# Reshaping a Minibinder Surface for PqqD

The target was PqqD, the coenzyme PQQ synthesis protein D from Ketogulonicigenium, and the sequence shown may be one domain of it. PqqD belongs to the bacterial pathway that makes the redox cofactor pyrroloquinoline quinone.

Target sequence: MASLTITEDLPLRLHRQVRLRWDKARGLWLLLAPEKILVPDETCVAVLQELDGGPLAGAIDRLAAKYNAPRDVIAADVIDVLQDLANRGYLLSEEPARHG

The site combined greasy and charged surface. Its strands offered Leu28, Leu30, Leu32, Ala33, Ile37 and Leu38, alongside Arg19, Arg21, Asp23 and Lys36. Nearby loops added Arg16, Gln17, Arg26, Pro34, Glu35 and Val39.

The binder was a helical minibinder of 94 residues, facing this site mainly with helices 2 and 4, while helix 5 reached target Glu35.

Starting design: MEELRKELQKIAAKLIKKLKLSREGAIAAIIMAEEVEDEEAGRLLKKALKKARNDKKGVERLAFNFVYAKDFYKEKEEALKAIKEKALEVLAAQ

Backbone model:
Amino acid sequence: MASLTITEDLPLRLHRQVRLRWDKARGLWLLLAPEKILVPDETCVAVLQELDGGPLAGAIDRLAAKYNAPRDVIAADVIDVLQDLANRGYLLSEEPARHG
Amino acid sequence: MEELRKELQKIAAKLIKKLKLSREGAIAAIIMAEEVEDEEAGRLLKKALKKARNDKKGVERLAFNFVYAKDFYKEKEEALKAIKEKALEVLAAQ
């Protein structure tokens, strides 16, 4: 599979080779992978920091509550951000039902 | 080591402008020049940057690898090995 399709029931976390690093000297976050780097904005970082390997729906619920924002707006934005990152190989999902 | 880092900073600044490095590439190149602490690694990086002086992707991959390796590996020796290996790959490229 070249990439994941991001849905709310999908368990998600950062790929094991990916790191989120704060760069104090420049005051920005770096999303590190072998031979590639992204500079995510604060919204993207907030989303990534909520990924715990459980279903994405839980992360969306927590973000909507944290920002006191409409859930459907949060969900759309989160899915868009994560779909882009998934296409670039930054995310990992486990297949929960098949492992028993 | 301070003089070598200053040389690397000058080379990075020139390559950022000359090759129009991406934002990420420029950040990584500056971090590489600021954070190298090993003389051998620094000399290899200097040679590799000069070899790749017309190769935007080569310069960016070298810098991305430096930042990643320094953060990823718990052991300093493993990080240095990965950094030196990438520099040697660039030097061996045709």
């Amino acid at each position: 599979m070249a990439s994941l399709t991001i849905t709310e029931d999908l368990p998600l976390r950062l790929h094991r080779q990916v790191r989120l690093r704060w760069d104090k000297a420049r005051g920005l976050w770096l999303l590190l992978a072998p031979e590639k780097i992204l500079v995510p904005d604060e919204t993207c970082v907030a989303v990534l920091q909520e990924l715990d390997g459980g279903p994405l729906a839980g992360a969306i619920d927590r973000l909507a509550a944290k920002y006191n924002a409409p859930r459907d707006v949060i969900a759309a934005d989160v899915i868009d951000v994560l779909q882009d990152l998934a296409n670039r190989g930054y995310l990992l999902s486990e297949e929960p039902a098949r492992h028993g | 080591m301070e003089e070598l880092r200053k040389e690397l900073q000058k080379i990075a600044a020139k390559l950022i402008k000359k090759l129009k490095l991406s934002r990420e590439g420029a950040i990584a190149a500056i971090i590489m020049a600021e954070e190298v602490e090993d003389e051998e690694a620094g000399r290899l990086l200097k040679k590799a940057l000069k070899k790749a002086r017309n190769d935007k992707k080569g310069v960016e991959r070298l810098a991305f690898n430096f930042v990643y390796a320094k953060d990823f590996y718990k052991e300093k020796e493993e990080a240095l090995k990965a950094i030196k290996e990438k520099a040697l790959e660039v030097l061996a490229a045709q």

Structures and outcomes alike were computed by a model that scores predicted interfaces, not measured, and whether any of these proteins really binds is unknown. Each trial was compared with the working design, the best found so far.

## Trial 1: Ile30→Gln

Ile30, on binder helix 2, only grazed target Arg26. The substitution exchanged a greasy side chain for a polar one.

Judged against the working design, the Gln30 variant's predicted hold on the target was firmer, so Gln30 was carried forward. It formed a hydrogen bond to Arg26. A polar group probably suits a charged arginine better than a purely greasy one.

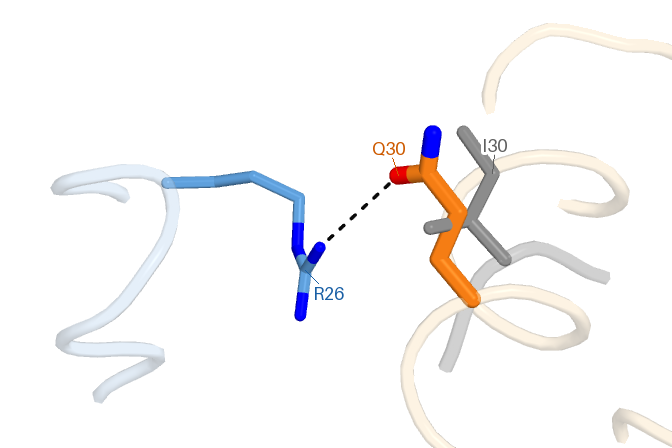
Close-up of Ile30→Gln, with the old side chain gray, the new one orange and target Arg26 blue. Only one of the repeated predictions is pictured each time, with dashes for its possible hydrogen bonds; the discussion ignores those that don't recur across predictions.

## Trial 2: Glu24→His

Glu24, also on helix 2, lay against target Ile37. Histidine brought a ring in place of the acidic chain.

It was through Glu24→His that the binder was modified, and its predicted affinity for the target fell; Glu24 stayed. His24 nonetheless touched Ile37, Leu38 and Val39 and hydrogen-bonded to the backbone of Val39. The contacts do not explain the loss.

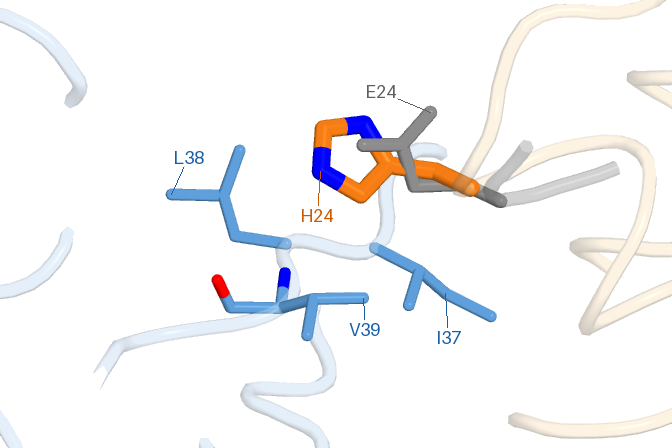
Close-up of Glu24→His, with target Ile37, Leu38 and Val39.

## Trial 3: Glu34→Lys

Glu34, on helix 2, formed a salt bridge with target Arg26. Lysine reversed its charge.

The model suggested that Glu34→Lys hindered recognition of the target, and the working design was unchanged. Lys34 had no steady target contact, although Glu24 now reached Val39 and binder Lys86 paired with target Glu35. The likely reason is the loss of a negative charge facing Arg26.

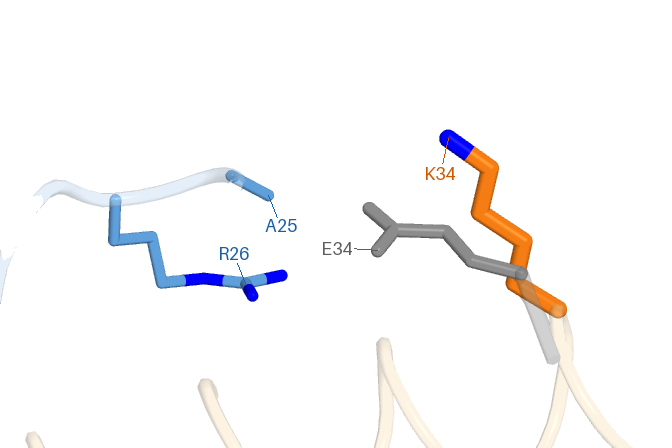
Close-up of Glu34→Lys, with target Ala25 and Arg26.

## Trial 4: Phe72→Tyr

Phe72, on helix 4, rested against target Arg19. Tyrosine kept the aromatic ring and added a hydroxyl.

Were the binder to carry Phe72→Tyr, its predicted affinity for the target would hold steady. The substitution was not carried forward. Tyr72 still lay against Arg19, and the retained ring may be why so little changed.

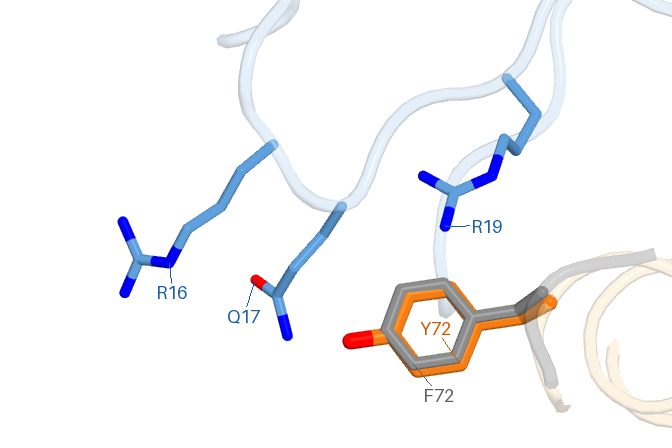
Close-up of Phe72→Tyr, with target Arg16, Gln17 and Arg19.

## Trial 5: Glu34→Tyr and Asp71→Tyr

Two substitutions were made together. Glu34 held its salt bridge with target Arg26, while Asp71, on helix 4, lay against target Leu32.

Regarding the target, the double variant was predicted to be a worse binder than the working design, which stayed in place. Tyr34 found no steady contact; Tyr71 touched Arg21 and Leu32. Around them, Ile31 and Glu35 now engaged Arg26, the latter by a salt bridge, and Phe72 met Gln17. Gln30 lost its hydrogen bond to Arg26, and Ile27 lost Arg26 and Leu30. Losing the charge at position 34 may have contributed, but the pair cannot be separated.

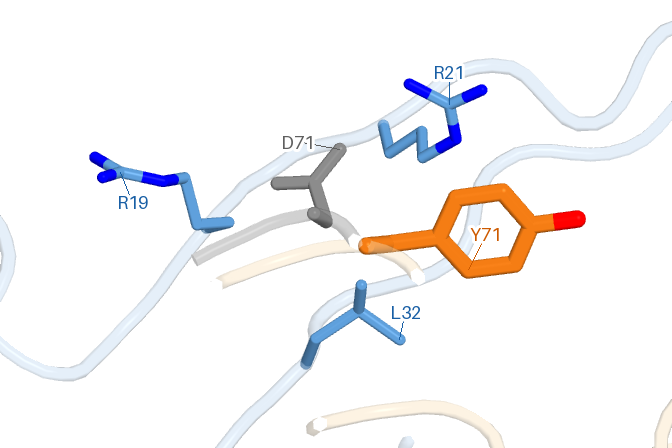
Close-up of Asp71→Tyr, with target Arg19, Arg21 and Leu32.

## Trial 6: Ile31→Val and Phe72→Gln

Ile31, on helix 2, lay against target Arg21, and Phe72 against target Arg19. One substitution trimmed a greasy chain; the other removed an aromatic ring.

Judged against the working design, this variant's predicted hold on the target was looser, and neither substitution was kept. Val31 merely brushed Arg21, Asp23 and Arg26, and Gln72 brushed Arg16, Gln17 and Arg19. Lys86 gained a salt bridge with Glu35. Reduced greasy surface probably mattered, though which position cost more is unknown.

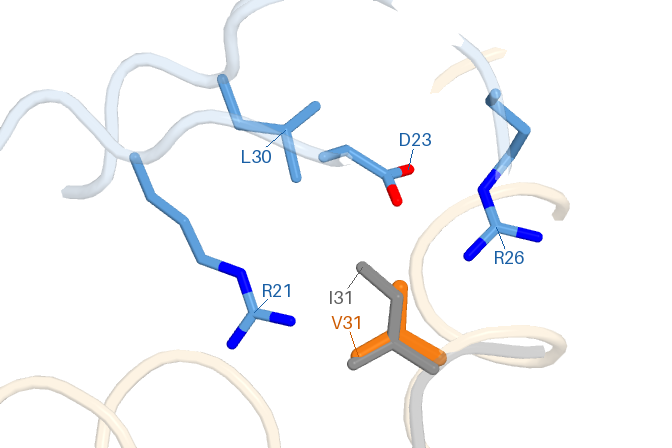
Close-up of Ile31→Val, with target Arg21, Asp23, Arg26 and Leu30.

## Trial 7: Gln30→Glu

Gln30, kept from the first trial, hydrogen-bonded to target Arg26. Glutamate gave that position a negative charge.

It was through Gln30→Glu that the binder was modified, and its predicted affinity for the target held steady, so Gln30 remained. Glu30 made a salt bridge with Arg26. Either polar side chain could apparently satisfy this arginine.

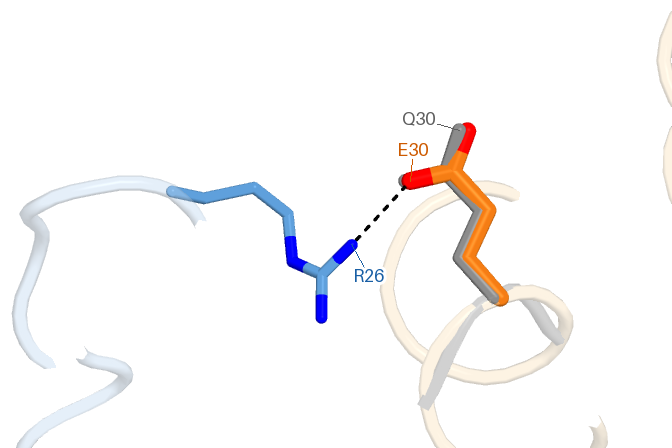
Close-up of Gln30→Glu, with target Arg26.

## Trial 8: Val67→Trp

Val67, on helix 4, nestled against target Leu32 and Ile37. Tryptophan is also greasy, but much larger.

The model suggested that Val67→Trp severely hindered recognition of the target, and Val67 stayed. The new side chain could not be placed with confidence, so its contacts are uncertain. It was probably too bulky for the space valine occupied.

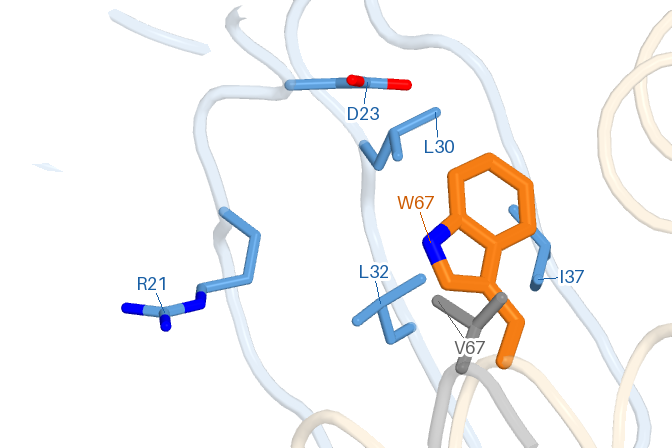
Close-up of Val67→Trp, with target Arg21, Asp23, Leu30, Leu32 and Ile37.

## Trial 9: Glu34→Val and Tyr68→Ser

Glu34 again began with its Arg26 salt bridge. Tyr68, on helix 4, hydrogen-bonded to the backbone of target Gln17 and lay against Gln17, Leu32, Ala33 and Pro34.

Were the binder to carry both substitutions, its predicted affinity for the target would fall steeply. The working design stood. Val34 had no steady contact, and Ser68 kept only a hydrogen bond, now to the backbone of Ala33. Phe72 gained Gln17, and Lys86 paired with Glu35. Losing a charge and a large aromatic ring together plausibly hurt, but their shares are unresolved.

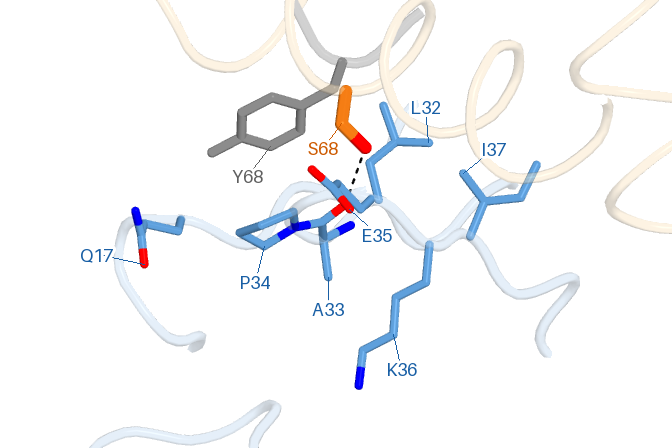
Close-up of Tyr68→Ser, with target Gln17, Leu32, Ala33, Pro34, Glu35, Lys36 and Ile37.

## Trial 10: Ile31→Glu

Ile31 lay against target Arg21. Glutamate replaced its greasy chain with a charged one.

Regarding the target, the Glu31 variant was predicted to be a far worse binder than the working design, and Ile31 was retained. Glu31 did form a salt bridge with Arg21, but it sat close to the like charge of Asp23, and Glu35 lost its own bridge to Arg21. Glu24 gained Val39, and Lys86 gained Glu35. Repulsion from Asp23 probably contributed.

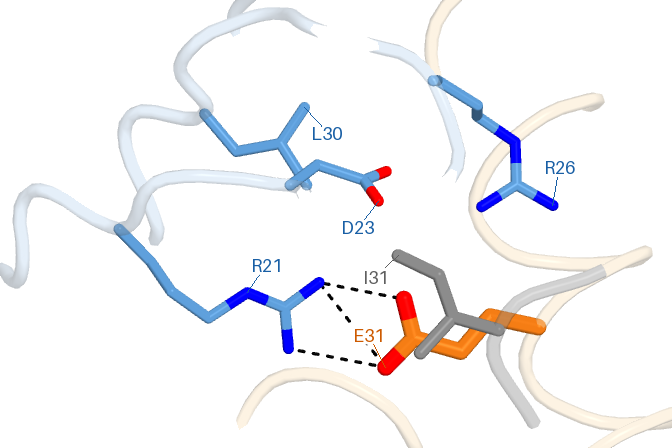
Close-up of Ile31→Glu, with target Arg21, Asp23, Arg26 and Leu30.

## Trial 11: Ile27→Tyr and Tyr68→Phe

Ile27, on helix 2, touched target Arg26, Leu28 and Leu30. Tyr68 held the backbone of Gln17 and lay against Gln17, Leu32, Ala33 and Pro34.

Judged against the working design, the double variant's predicted hold on the target was looser, and neither substitution was kept. Tyr27 exchanged Leu30 for Val39. Phe68 kept Leu32, Ala33 and Pro34 but lost Gln17, while Lys86 paired with Glu35. Phenylalanine lacks the hydroxyl needed for that hydrogen bond, a possible cause that Ile27→Tyr leaves unproven.

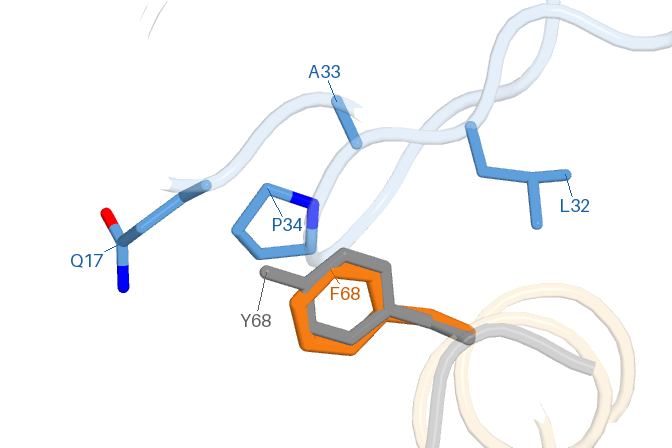
Close-up of Tyr68→Phe, with target Gln17, Leu32, Ala33 and Pro34.

## Trial 12: Glu35→Lys

Binder Glu35, on helix 2, formed a salt bridge with target Arg21. Lysine reversed the charge.

It was through Glu35→Lys that the binder was modified, and its predicted affinity for the target held steady; Glu35 remained. Lys35 had no steady contact, but Asp71 now paired with Arg21, and Glu24 reached Val39. Asp71 may have made up for the missing charge.

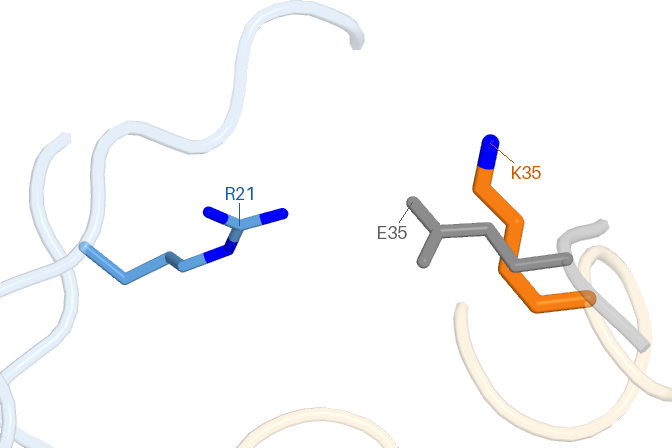
Close-up of binder Glu35→Lys, with target Arg21.

## Trial 13: Arg61→Asn

Arg61, on helix 4, had no steady target contact. Asparagine is shorter and uncharged.

The model suggested that Arg61→Asn did not affect recognition of the target, and Arg61 stayed. Asn61 made no steady contact either, which fits the lack of effect.

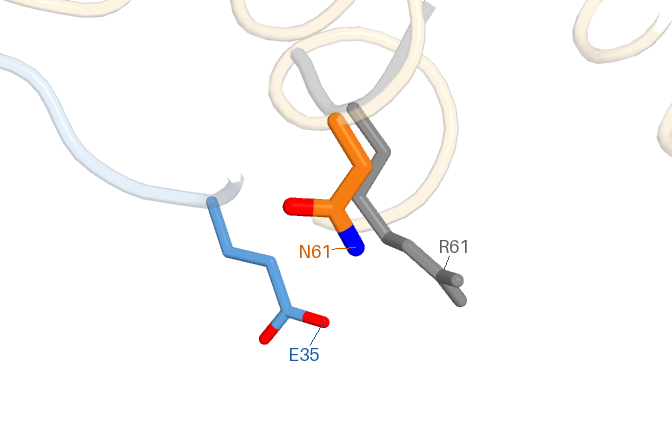
Close-up of Arg61→Asn, with target Glu35.

## Trial 14: Glu24→Asp

Glu24 lay against target Ile37. Aspartate kept the charge on a shorter chain.

Were the binder to carry Glu24→Asp, its predicted affinity for the target would fall, so Glu24 was retained. Asp24 still met Ile37, but Ile27 lost Leu30. The shorter chain may cover the surface less well.

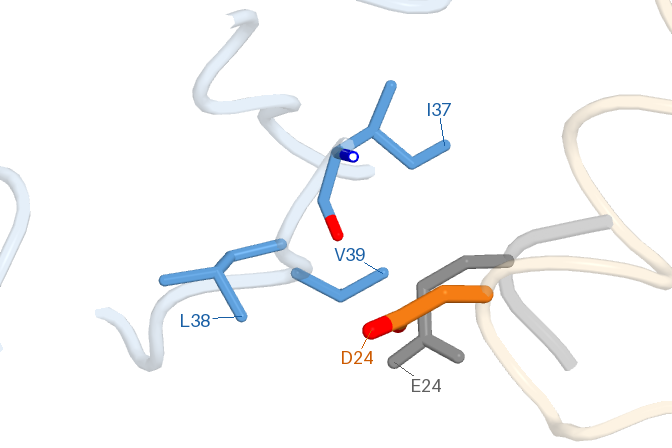
Close-up of Glu24→Asp, with target Ile37, Leu38 and Val39.

## Trial 15: Tyr68→Trp

Tyr68 combined a hydrogen bond to the backbone of target Gln17 with packing against Gln17, Leu32, Ala33 and Pro34. Tryptophan offered a larger aromatic surface and a polar group of its own.

Regarding the target, the Trp68 variant was predicted to be a better binder than the working design, and Trp68 was carried forward. It kept the hydrogen bond and its contacts with Leu32, Ala33 and Pro34. Phe72 gained Gln17, and Lys86 paired with Glu35. Broad aromatic surface with a retained polar contact probably helped.

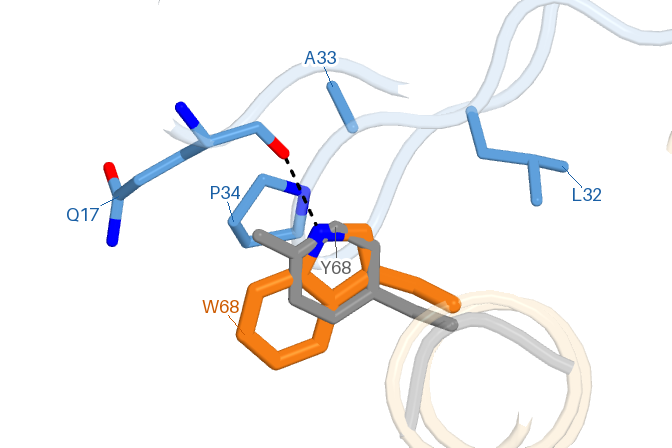
Close-up of Tyr68→Trp, with target Gln17, Leu32, Ala33 and Pro34.

## Trial 16: Phe64→Ala and Phe72→Tyr

Phe64, on helix 4, lay against target Glu35, Lys36 and Ile37; Phe72 touched Gln17 and Arg19. The first substitution removed a large ring, and the second added a hydroxyl.

Judged against the working design, the double variant's predicted hold on the target was firmer, and both substitutions were carried forward. Ala64 and Tyr72 touched the same target residues as their predecessors. Asn65 gained a hydrogen bond to the backbone of Pro34, Glu24 gained Val39 and Ala28 gained Ile37, while Ile27 lost Leu30 and Val67 lost Ile37. The smaller alanine may have let neighbors settle closer, but the gain belongs to the pair.

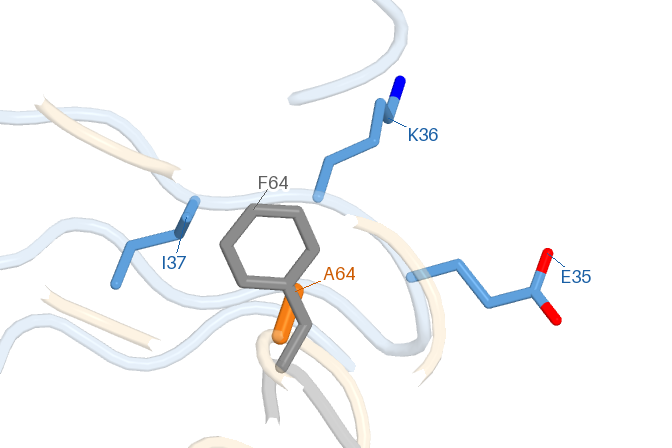
Close-up of Phe64→Ala, with target Glu35, Lys36 and Ile37.

## Trial 17: Arg23→Lys and Glu35→Met

Arg23, on helix 2, brushed target Leu28 and Val39. Binder Glu35 held its salt bridge with Arg21.

It was through these two substitutions that the binder was modified, and its predicted affinity for the target held steady. Neither was kept. Lys23 brushed only Val39, and Met35 had no steady contact. Asp71 paired with Arg21, and Ile31 met Arg26 as Ile27 left it. Asp71 may again have covered for the lost charge.

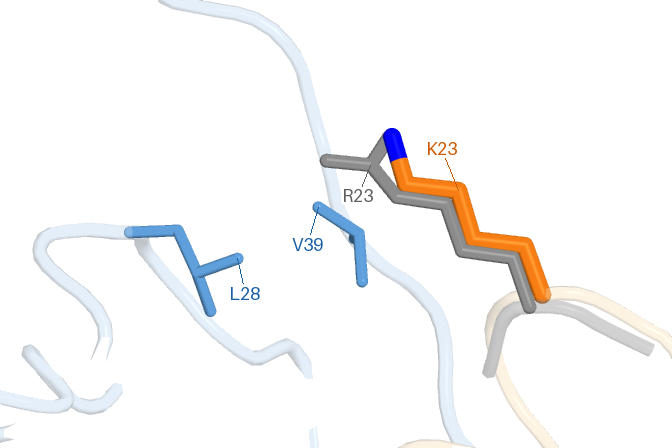
Close-up of Arg23→Lys, with target Leu28 and Val39.

## Trial 18: Glu34→Lys and Ala64→Thr

Glu34 held its salt bridge with target Arg26, and Ala64 lay against Glu35, Lys36 and Ile37. The substitutions reversed a charge and enlarged a small side chain.

The model suggested that the pair hindered recognition of the target, and the working design stayed as it was. Lys34 lost steady contact, while Thr64 touched the same three residues as alanine. Ile27 gained Leu30, but Ala28 lost Ile37. The charge reversal, unfavorable when tried alone, may explain much of this; threonine's share is unknown.

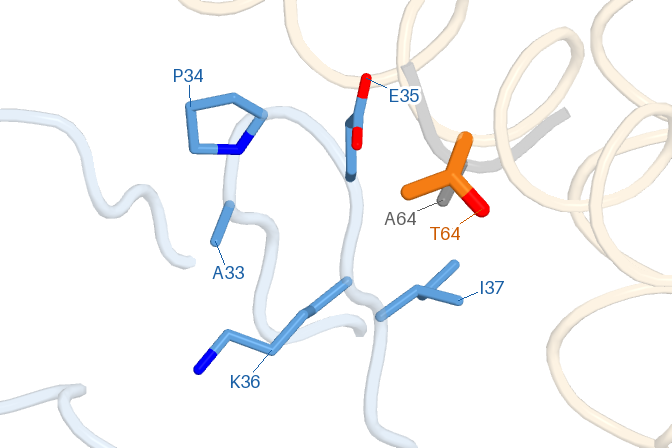
Close-up of Ala64→Thr, with target Ala33, Pro34, Glu35, Lys36 and Ile37.

## The final design

The best design was the one from trial 16, carrying Ile30→Gln, Phe64→Ala, Tyr68→Trp and Phe72→Tyr. It was predicted to bind far better than the starting design.

Final design: MEELRKELQKIAAKLIKKLKLSREGAIAAQIMAEEVEDEEAGRLLKKALKKARNDKKGVERLAANFVWAKDYYKEKEEALKAIKEKALEVLAAQ

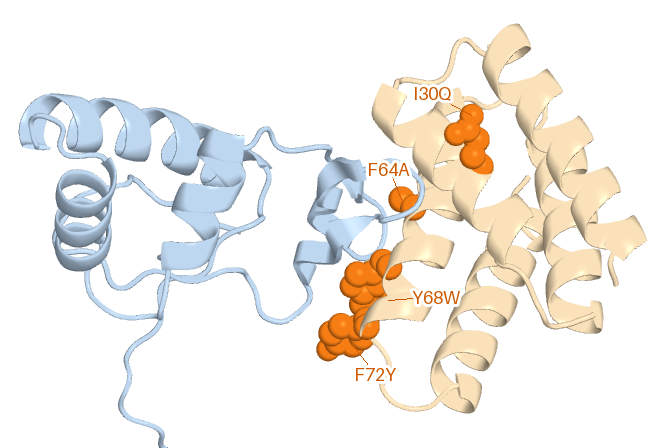
The whole final complex, with the target pale blue, the binder pale orange and side chains that differ from the start as orange spheres.

## What this target wants from a binder

On helix 4, the predictions favored a large aromatic residue at 68 that can also hydrogen-bond to the backbone of target Gln17. Tryptophan did best; serine and phenylalanine appeared only in losing pairs. Position 67 favored compact, greasy valine over tryptophan. Alanine at 64 looked suitable, but was tested only alongside other substitutions. An aromatic residue at 72 seemed sensible, with phenylalanine and tyrosine equivalent when compared directly.

On helix 2, Glu34 was worth keeping opposite target Arg26: reversing its charge alone was unfavorable, and every pair that replaced it also lost. Position 30 favored a polar side chain, glutamine or glutamate, over isoleucine, although Gln30's hydrogen bond was no longer among the final design's main contacts. Position 31 favored greasy isoleucine, and an acid there risked repulsion from Asp23. Glu24 outperformed both histidine and aspartate, for reasons the contacts only partly show.

Binder Glu35 and Arg61 tolerated change, so they are reasonable places to vary. The predictions advise against oversized side chains at 67, lost negative charge at 34 and new negative charge near Asp23. They also show that more contacts do not guarantee a better predicted binder.